The target is a thioredoxin family protein from the Bacillus cereus group.

Target sequence: MIQIIDFYRDGCEPCNKLSVELDKVKEAYGDKVVIDKINAETHPDIAAAHGIMGVPVIKMYVGEEVVYQGKGYHPYELLEAKIEENL

Starting antibody Fv, with heavy (HC) and light (LC) chains each numbered sequentially: VH: EVQLVESGGGLVQPGGSLRLSCAASGFTLFDYLMHWVRQAPGKGLEWVAYIDADLGTTSYADSVKGRFTISADTSKNTAYLQMNSLRAEDTAVYYCARDGGYDSDYGEYNVIHYLDYWGQGTLVTVSS VL: DIQMTQSPSSLSASVGDRVTITCRASQSVANFLAWYQQKPGKAPKLLIYSADTLQSGVPSRFSGSRSGTDFTLTISSLQPEDFATYYCQQSISTPYTFGQGTKVEIK

Co-folded model of the target and the binder:
């Protein structure tokens, strides 16, 4: 099972585009993937603890291990590639 | 104008160490992924490693994992490749390259990786 | 790892010829593919990124296209300065592998 954290803010166009792609991931992978969203503006201490300096940022976990992190909009095909590397 | 200047190459014995430097100018290194790519004499290009100094993320080719370390000093606008336990097959021209996937709002270009600026390379020769 | 297979390995052509180089990925790389030109003793130079987007300053005779996992670099009318080795590179998954190269020589 893969856990994905999506760091975002309100009013962020690439964050909105990424959210649409993450919806496709959830539909395609079901219970194999858990997606959590953290608003970095309203939770700045959490964002700082993760080293987040801008949004959007994705972190992917297998258990407690970070297996991928990346900044910016990710199209579905890229998300799929990173998920498949770790299933 | 964007420039990348590699230095630190030379002749080294097997098992030895070298540190390569990549001095960047015309852009802020913190904002871009930086890559090392090598080319053995008469051979093709081989990706070696990248660093995202913003996220603190690194990745390495299997052929160099455990022996090479990529790092960055953002105050000097410089990336480094520490090469340990060198082997004859590490003999190559080493290029540093900037990833052109920069977008200040973390948009589409931050995930499309392409090497838009390259240094002129530094030769590493590993020989007895 | 994703294998990038270029075809042909080398070719001979005359100035003015249309030249086509193919790069095949062993699995989907979406549009995460770039083309580079390298002349002897020089660093590679980016020509095309995102499969079909021309880098600034690159002549319009260069173009790229994608059909599934097959990617094509086309030089519509070969010029003397185009005799070089060409490489593709995928960037969807690390290691970001290059093709083996295609050498374009004067006939």
């Amino acid at each position: 099972m893969i856990q994905i954290i999506d760091f975002y803010r309100d009013g962020c166009e690439p964050c909105n585009k990424l959210s649409v792609e993450l919806d496709k991931v959830k539909e395609a992978y079901g219970d194999k993937v858990v997606i959590d969203k953290i608003n970095a503006e309203t939770h700045p201490d959490i964002a700082a603890a993760h080293g987040i300096m801008g949004v959007p940022v994705i972190k992917m976990y297998v258990g407690e291990e970070v297996v991928y992190q990346g900044k910016g909009y990710h199209p579905y095909e890229l998300l799929e590639a990173k998920i498949e590397e770790n299933l | 104008e964007v420039q990348l200047v590699e230095s630190g190459g030379g002749l080294v014995q097997p098992g030895g160490s070298l540190r390569l430097s990549c001095a960047a100018s015309g852009f802020t290194l913190f904002d871009y992924l930086m890559h090392w790519v090598r080319q053995a004499p008469g051979k093709g290009l081989e990706w070696v490693a990248y660093i995202d100094a913003d996220l603190g993320t690194t990745s390495y080719a299997d052929s160099v994992k455990g022996r090479f370390t990529i790092s960055a000093d953002t105050s000097k606008n410089t990336a480094y490749l520490q090469m340990n336990s060198l082997r004859a097959e590490d003999t190559a021209v080493y290029y540093c390259a900037r990833d052109g996937g920069y977008d200040s709002d973390y948009g589409e270009y931050n995930v499309i990786h392409y090497l838009d600026y390259w240094g002129q390379g530094t030769l590493v020769t590993v020989s007895s | 790892d994703i294998q990038m297979t270029q075809s042909p390995s080398s070719l001979s052509a005359s100035v003015g010829d249309r030249v086509t180089i193919t790069c095949r990925a062993s699995q989907s790389v979406a549009n995460f593919l770039a083309w580079y030109q390298q002349k002897p003793g020089k660093a590679p130079k980016l020509l095309i990124y995102s499969a079909d987007t021309l880098q600034s300053g690159v002549p319009s005779r260069f173009s790229g296209s994608r059909s599934g996992t097959d990617f094509t670099l086309t030089i519509s009318s070969l010029q003397p300065e185009d005799f070089a080795t060409y490489y593709c590179q995928q960037s969807i998954s690390t290691p970001y592998t290059f093709g083996q190269g295609t050498k374009v020589e004067i006939k």

Nothing here is measured: every structure and every effect on binding is a computed prediction.

Round 1 looks at HC D105W, HC Y106G and HC V111Y. The predicted call is much weaker binding. In the starting design, HC Y106 lies against target G54, V55, P56, V57 and K71 and shares a backbone hydrogen bond with target Y73. HC V111 rests on target Y73, H74 and L78, while HC D105 only grazes the target. The variant cannot be placed reliably, perhaps because it removes a well-seated ring while adding bulk nearby.

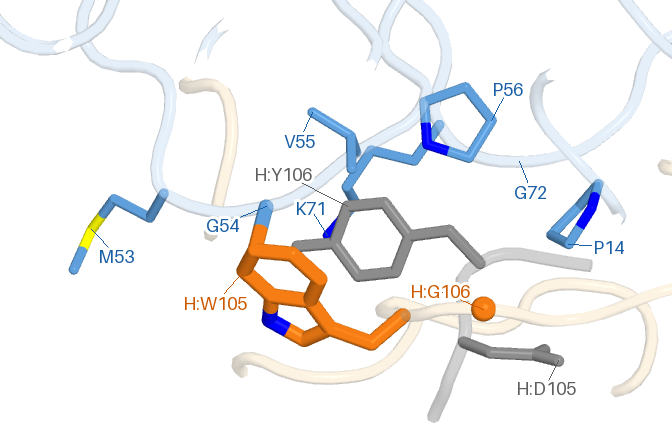
HC Y106G and HC D105W near target P14, V55, P56 and K71, with old side chains gray, new ones orange and target residues blue. Throughout, dashed lines are the polar contacts of just the one model drawn; the text follows the consensus of the predictions, so the two can differ.

In round 2, HC E108D with LC F32L makes for a far worse predicted binder. Beforehand, HC E108 leans on target Y73, and LC F32 covers target P75 and L78. No dependable complex emerges afterwards. Both replacements are smaller and may fall short of these surfaces.

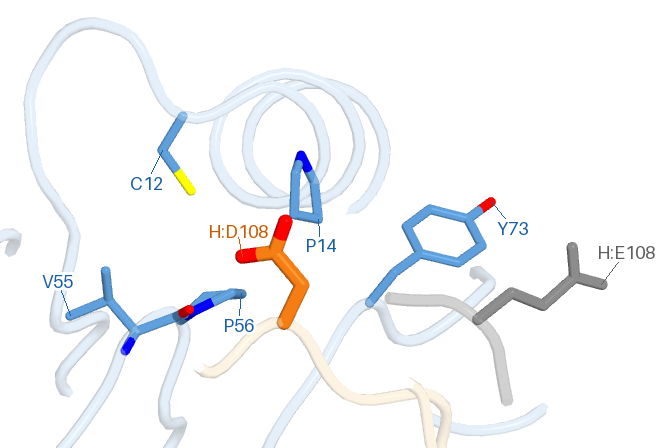
HC E108D, overlaid on the earlier pose, near target C12, P14 and Y73.

Following HC D52L and HC Y106V in round 3, predicted binding falls steeply. Leucine cannot keep the salt bridge from HC D52 to target K71, and valine offers target G54 through V57 much less surface than tyrosine. Either loss could explain why the variant has no credible pose.

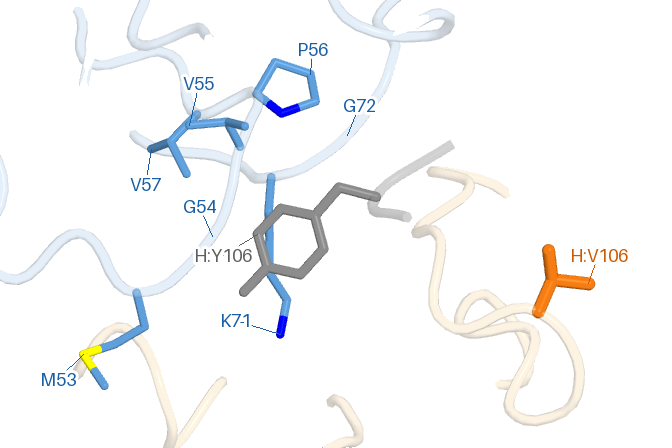
HC Y106V, overlaid on the earlier pose, near target G54 through V57 and K71.

A note on round 4, HC D31T with HC T57L: modelled binding goes far down. HC D31 has no steady partner, whereas HC T57 hydrogen-bonds to target Q69. Leucine lacks threonine's hydroxyl and is bulkier, so it may fit poorly here, but the variant's placement is too uncertain to tell.

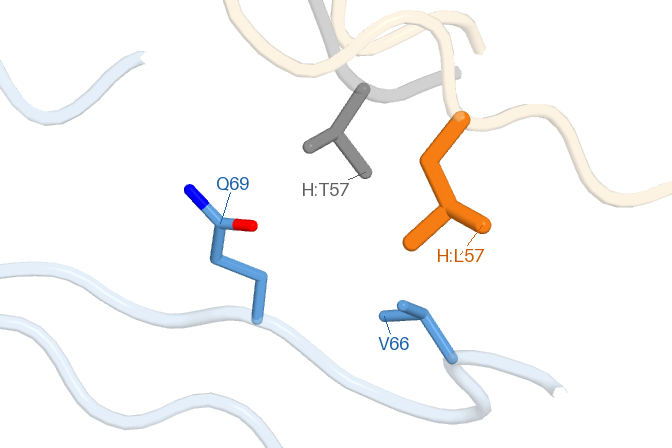
HC T57L beside target V66 and Q69.

Round 5 is a quick pass on HC F30V and HC D31K, which seem to hurt predicted binding badly. Neither original residue touches the target consistently, and the variant has no reliable pose, so the contacts do not explain the result. The starting design remains the running best.

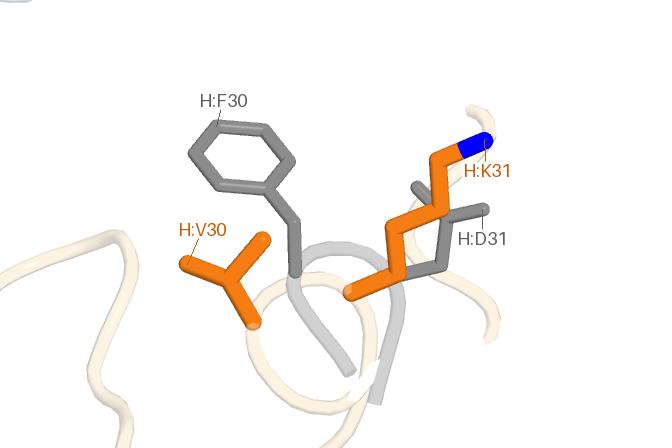
HC F30V and HC D31K, with no target residue near enough to draw.

Round 6 looks at HC D31T and HC L55V, and the predicted call is stronger binding. HC L55 lies against target V57, Q69, G70 and K71, with a backbone hydrogen bond to Q69. The pose now shifts, and the smaller valine sits against target V66 and Q69, while HC T31 just brushes target K71.

HC D52 and HC D54 lose their salt bridges to target K71, and HC Y106 leaves target P56. In exchange, HC D54 hydrogen-bonds to target Q69, HC T57 meets target V67, and HC V111 meets target K71. The gain may come from this new seating along the target's strand. Both edits enter the running best.

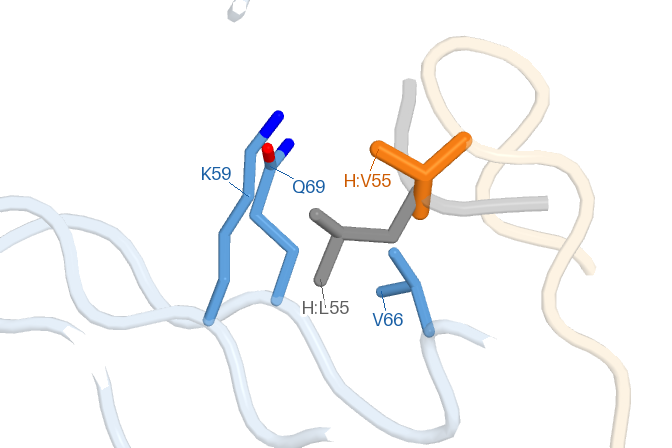
HC L55V near target K59, V66 and Q69, with the old binder overlaid on the new pose.

In round 7, HC Y106Q with LC A30N makes for a better predicted binder. Since the shift, HC Y106 only skims target R9, and glutamine does the same. At LC 30, asparagine's amide turns alanine's faint contact with target E77 into a hydrogen bond. That bond is the likelier source of the gain, although neither edit is tested alone. Both are carried forward.

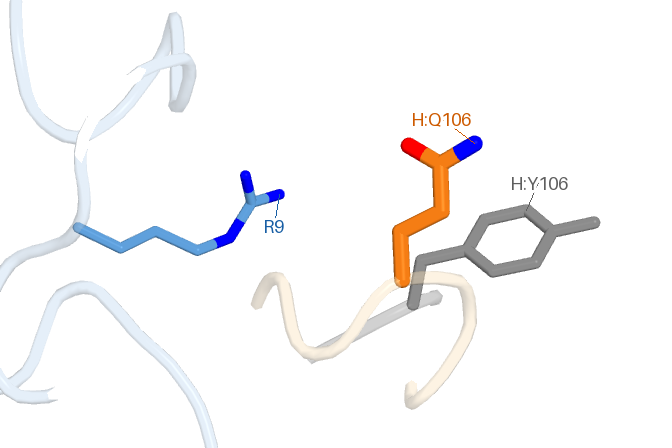
HC Y106Q beside target R9.

Following LC N30A and LC T94S in round 8, predicted binding is greatly reduced. Alanine still touches target E77 but cannot keep the hydrogen bond. Serine at LC 94 retains the backbone bond to target E85 but loses threonine's other hydrogen bond and its packing there. Threonine's methyl group may help hold its hydroxyl in place. HC D52 also loses a hydrogen bond to target Q69.

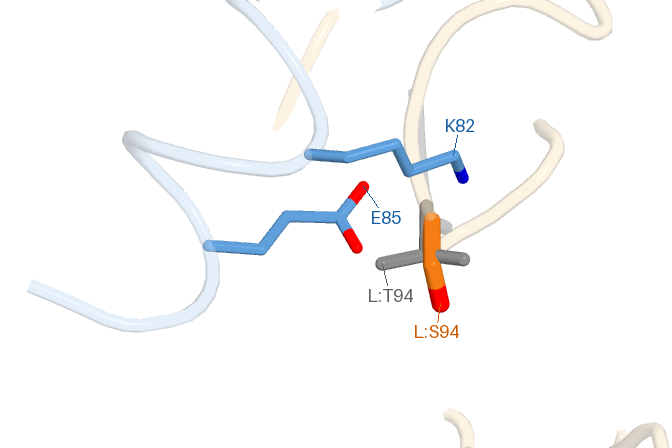
LC T94S beside target K82 and E85.

A note on round 9, LC N30D, LC F32H and LC S93F: expected binding drops sharply. With no trustworthy new pose, we reason from the old contacts. Aspartate puts a negative charge beside target E77, histidine offers target P75 and L78 a more polar ring, and phenylalanine removes the hydroxyl that can bond to target E85.

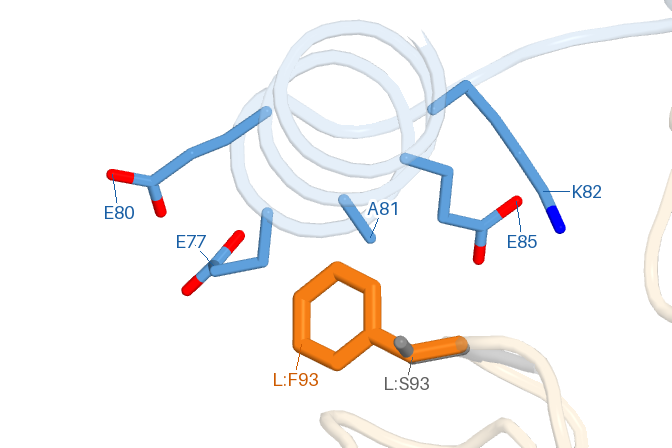
LC S93F, overlaid on the earlier pose, near target A81, K82 and E85.

Round 10 is a quick pass on HC G107T and LC S93T, which seem about neutral for predicted binding. Threonine at LC 93 preserves serine's hydrogen bond to target E85. HC 107 trades its backbone bond with target V55 for a slight touch on target P14. HC E108 loses its salt bridge to target R9 and its contact with C12, and HC Y109 leaves target G54. These loop contacts appear dispensable, but the edits are not kept.

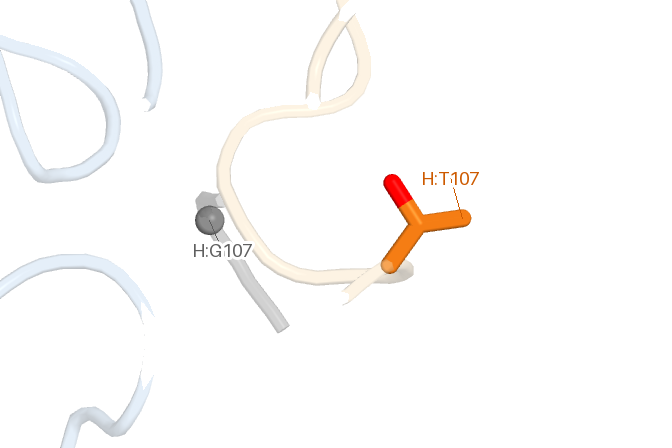
HC G107T, with the old binder overlaid on the new pose and no target residue near enough to draw.

Round 11 looks at HC Y109W and LC T94V. The predicted call is weaker binding. HC Y109 lies against target G54, V55, V57 and K71, with a backbone bond to V55, whereas the larger tryptophan merely grazes target Y73. Valine at LC 94 keeps the packing and backbone bond to target E85 but, lacking a hydroxyl, loses the other hydrogen bond. HC V111 gains target L78, while HC D52, G107 and E108 lose their links to target Q69, V55 and R9, respectively. Either edit could be responsible.

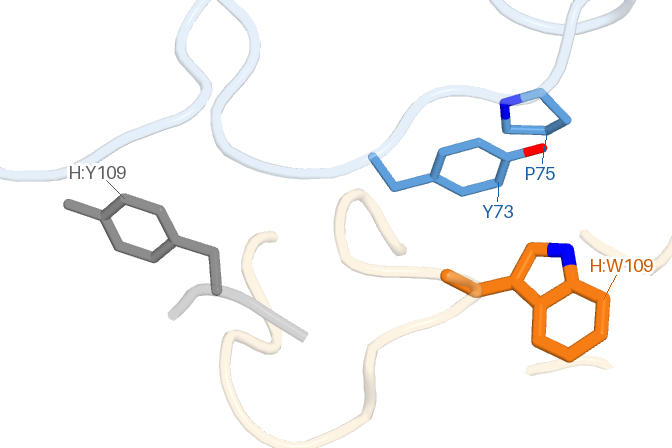
HC Y109W near target Y73 and P75, with the old binder overlaid on the new pose.

In round 12, HC Y109P, LC T94S and LC Y96S make for a much poorer predicted binder. Proline removes both the ring of HC Y109 and its backbone NH, which may disrupt the bond with target V55. The serines probably weaken the hold of LC 94 on target E85 and break the hydrogen bond from LC Y96 to target K82. No reliable pose is available to check this.

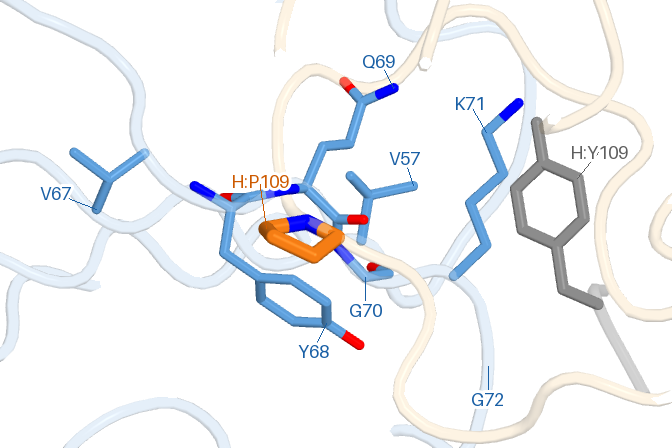
HC Y109P, overlaid on the earlier pose, near target V57, Q69 and K71.

Following LC S93A and LC Y96I in round 13, modelled binding is far weaker. Alanine gives up the hydrogen bond to target E85 and only brushes A81 and E85. Isoleucine loses tyrosine's bond to target K82 and finds no steady partner. LC T94 also loses its packing against target E85, and HC D52 its bond to target Q69. These shorter, nonpolar side chains seem ill suited to this charged stretch of helix.

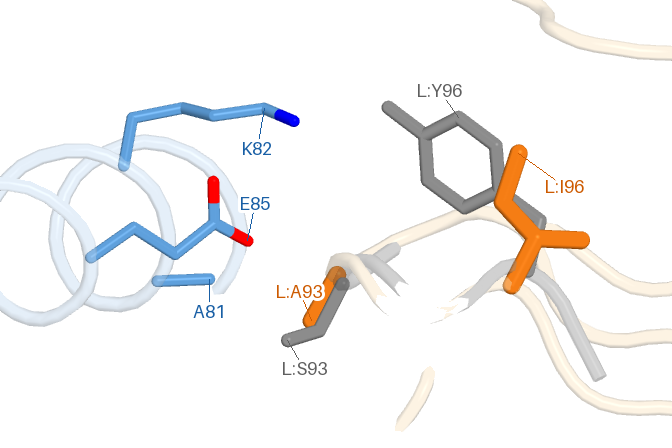
LC S93A and LC Y96I beside target A81, K82 and E85.

A note on round 14, HC Y109P, LC F32H and LC I92S: predicted binding goes down a long way. Proline again replaces the tyrosine lying against target V55 and its neighbours. LC F32 and LC I92 both cover target L78, so polar replacements plausibly weaken a hydrophobic patch. The variant's placement is uncertain, and the effects cannot be separated.

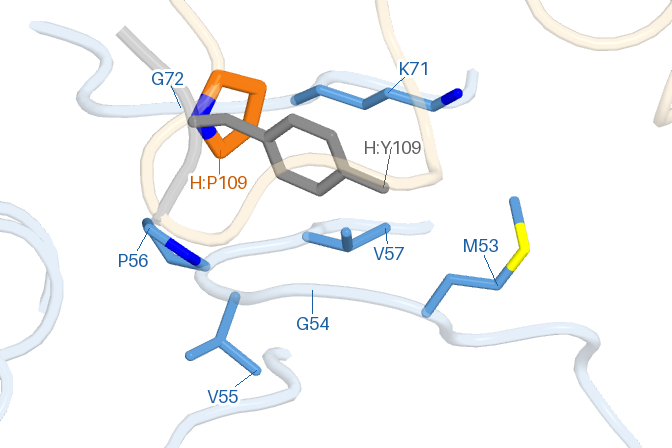
HC Y109P, overlaid on the earlier pose, near target G54, V55, V57 and K71.

Round 15 is a quick pass on HC T57V, HC G107F and LC S93K, which seem to help predicted binding. Valine at HC 57 extends threonine's contact with target V67 to V66, a good nonpolar match. Lysine at LC 93 exchanges the hydrogen bond to target E85 for packing against A81 and E85, where its positive charge may also help. Phenylalanine at HC 107 loses the backbone bond to target V55 and only skims V55 and P56. HC Y109 lets go of target V55 too, and HC E108 leaves target C12. All three edits are kept, and none can be credited alone.

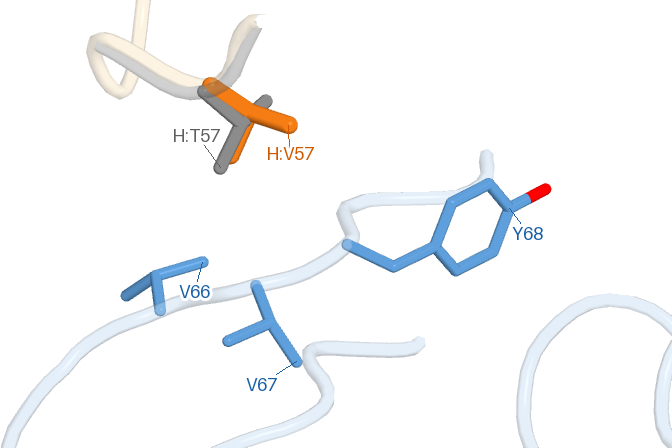
HC T57V beside target V66, V67 and Y68.

The overall best is the round 15 design, predicted to bind far better than the start. It carries HC D31T, L55V, T57V, Y106Q and G107F, with LC A30N and S93K.

Final sequence: VH: EVQLVESGGGLVQPGGSLRLSCAASGFTLFTYLMHWVRQAPGKGLEWVAYIDADVGVTSYADSVKGRFTISADTSKNTAYLQMNSLRAEDTAVYYCARDGGYDSDQFEYNVIHYLDYWGQGTLVTVSS VL: DIQMTQSPSSLSASVGDRVTITCRASQSVNNFLAWYQQKPGKAPKLLIYSADTLQSGVPSRFSGSRSGTDFTLTISSLQPEDFATYYCQQSIKTPYTFGQGTKVEIK

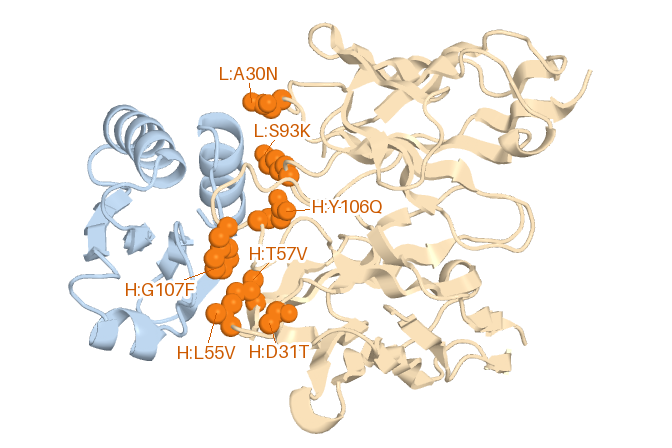
The whole final complex, with the target pale blue, the binder pale orange and side chains that differ from the start as orange spheres.

The predictions favor a binder that holds two surfaces of this target. Along the strand, they favor compact nonpolar side chains at HC 55 and HC 57 against target V66 and its neighbours. Aspartates at HC 52 and HC 54 hydrogen-bond to target Q69, and in the final complex HC D54 also forms a salt bridge with target K71, against which HC Y102 and HC V111 rest.

Along the helix, they favor hydrophobic cover for target L78 from LC F32 and LC I92, surrounded by polar partners: LC S28 and LC N30 for target E77, LC T94 for target E85, and LC Y96 for target K82. LC 93 accepts threonine or lysine, and HC 106 and HC 107 tolerate change in the shifted pose.

The warnings all come from combined edits, so each is tentative. The predictions disfavor alanine or an acid in place of LC N30, smaller or more polar cover for target L78, and replacing LC T94, LC Y96 or HC D52. They also disfavor leucine at HC 57 and proline or tryptophan at HC 109.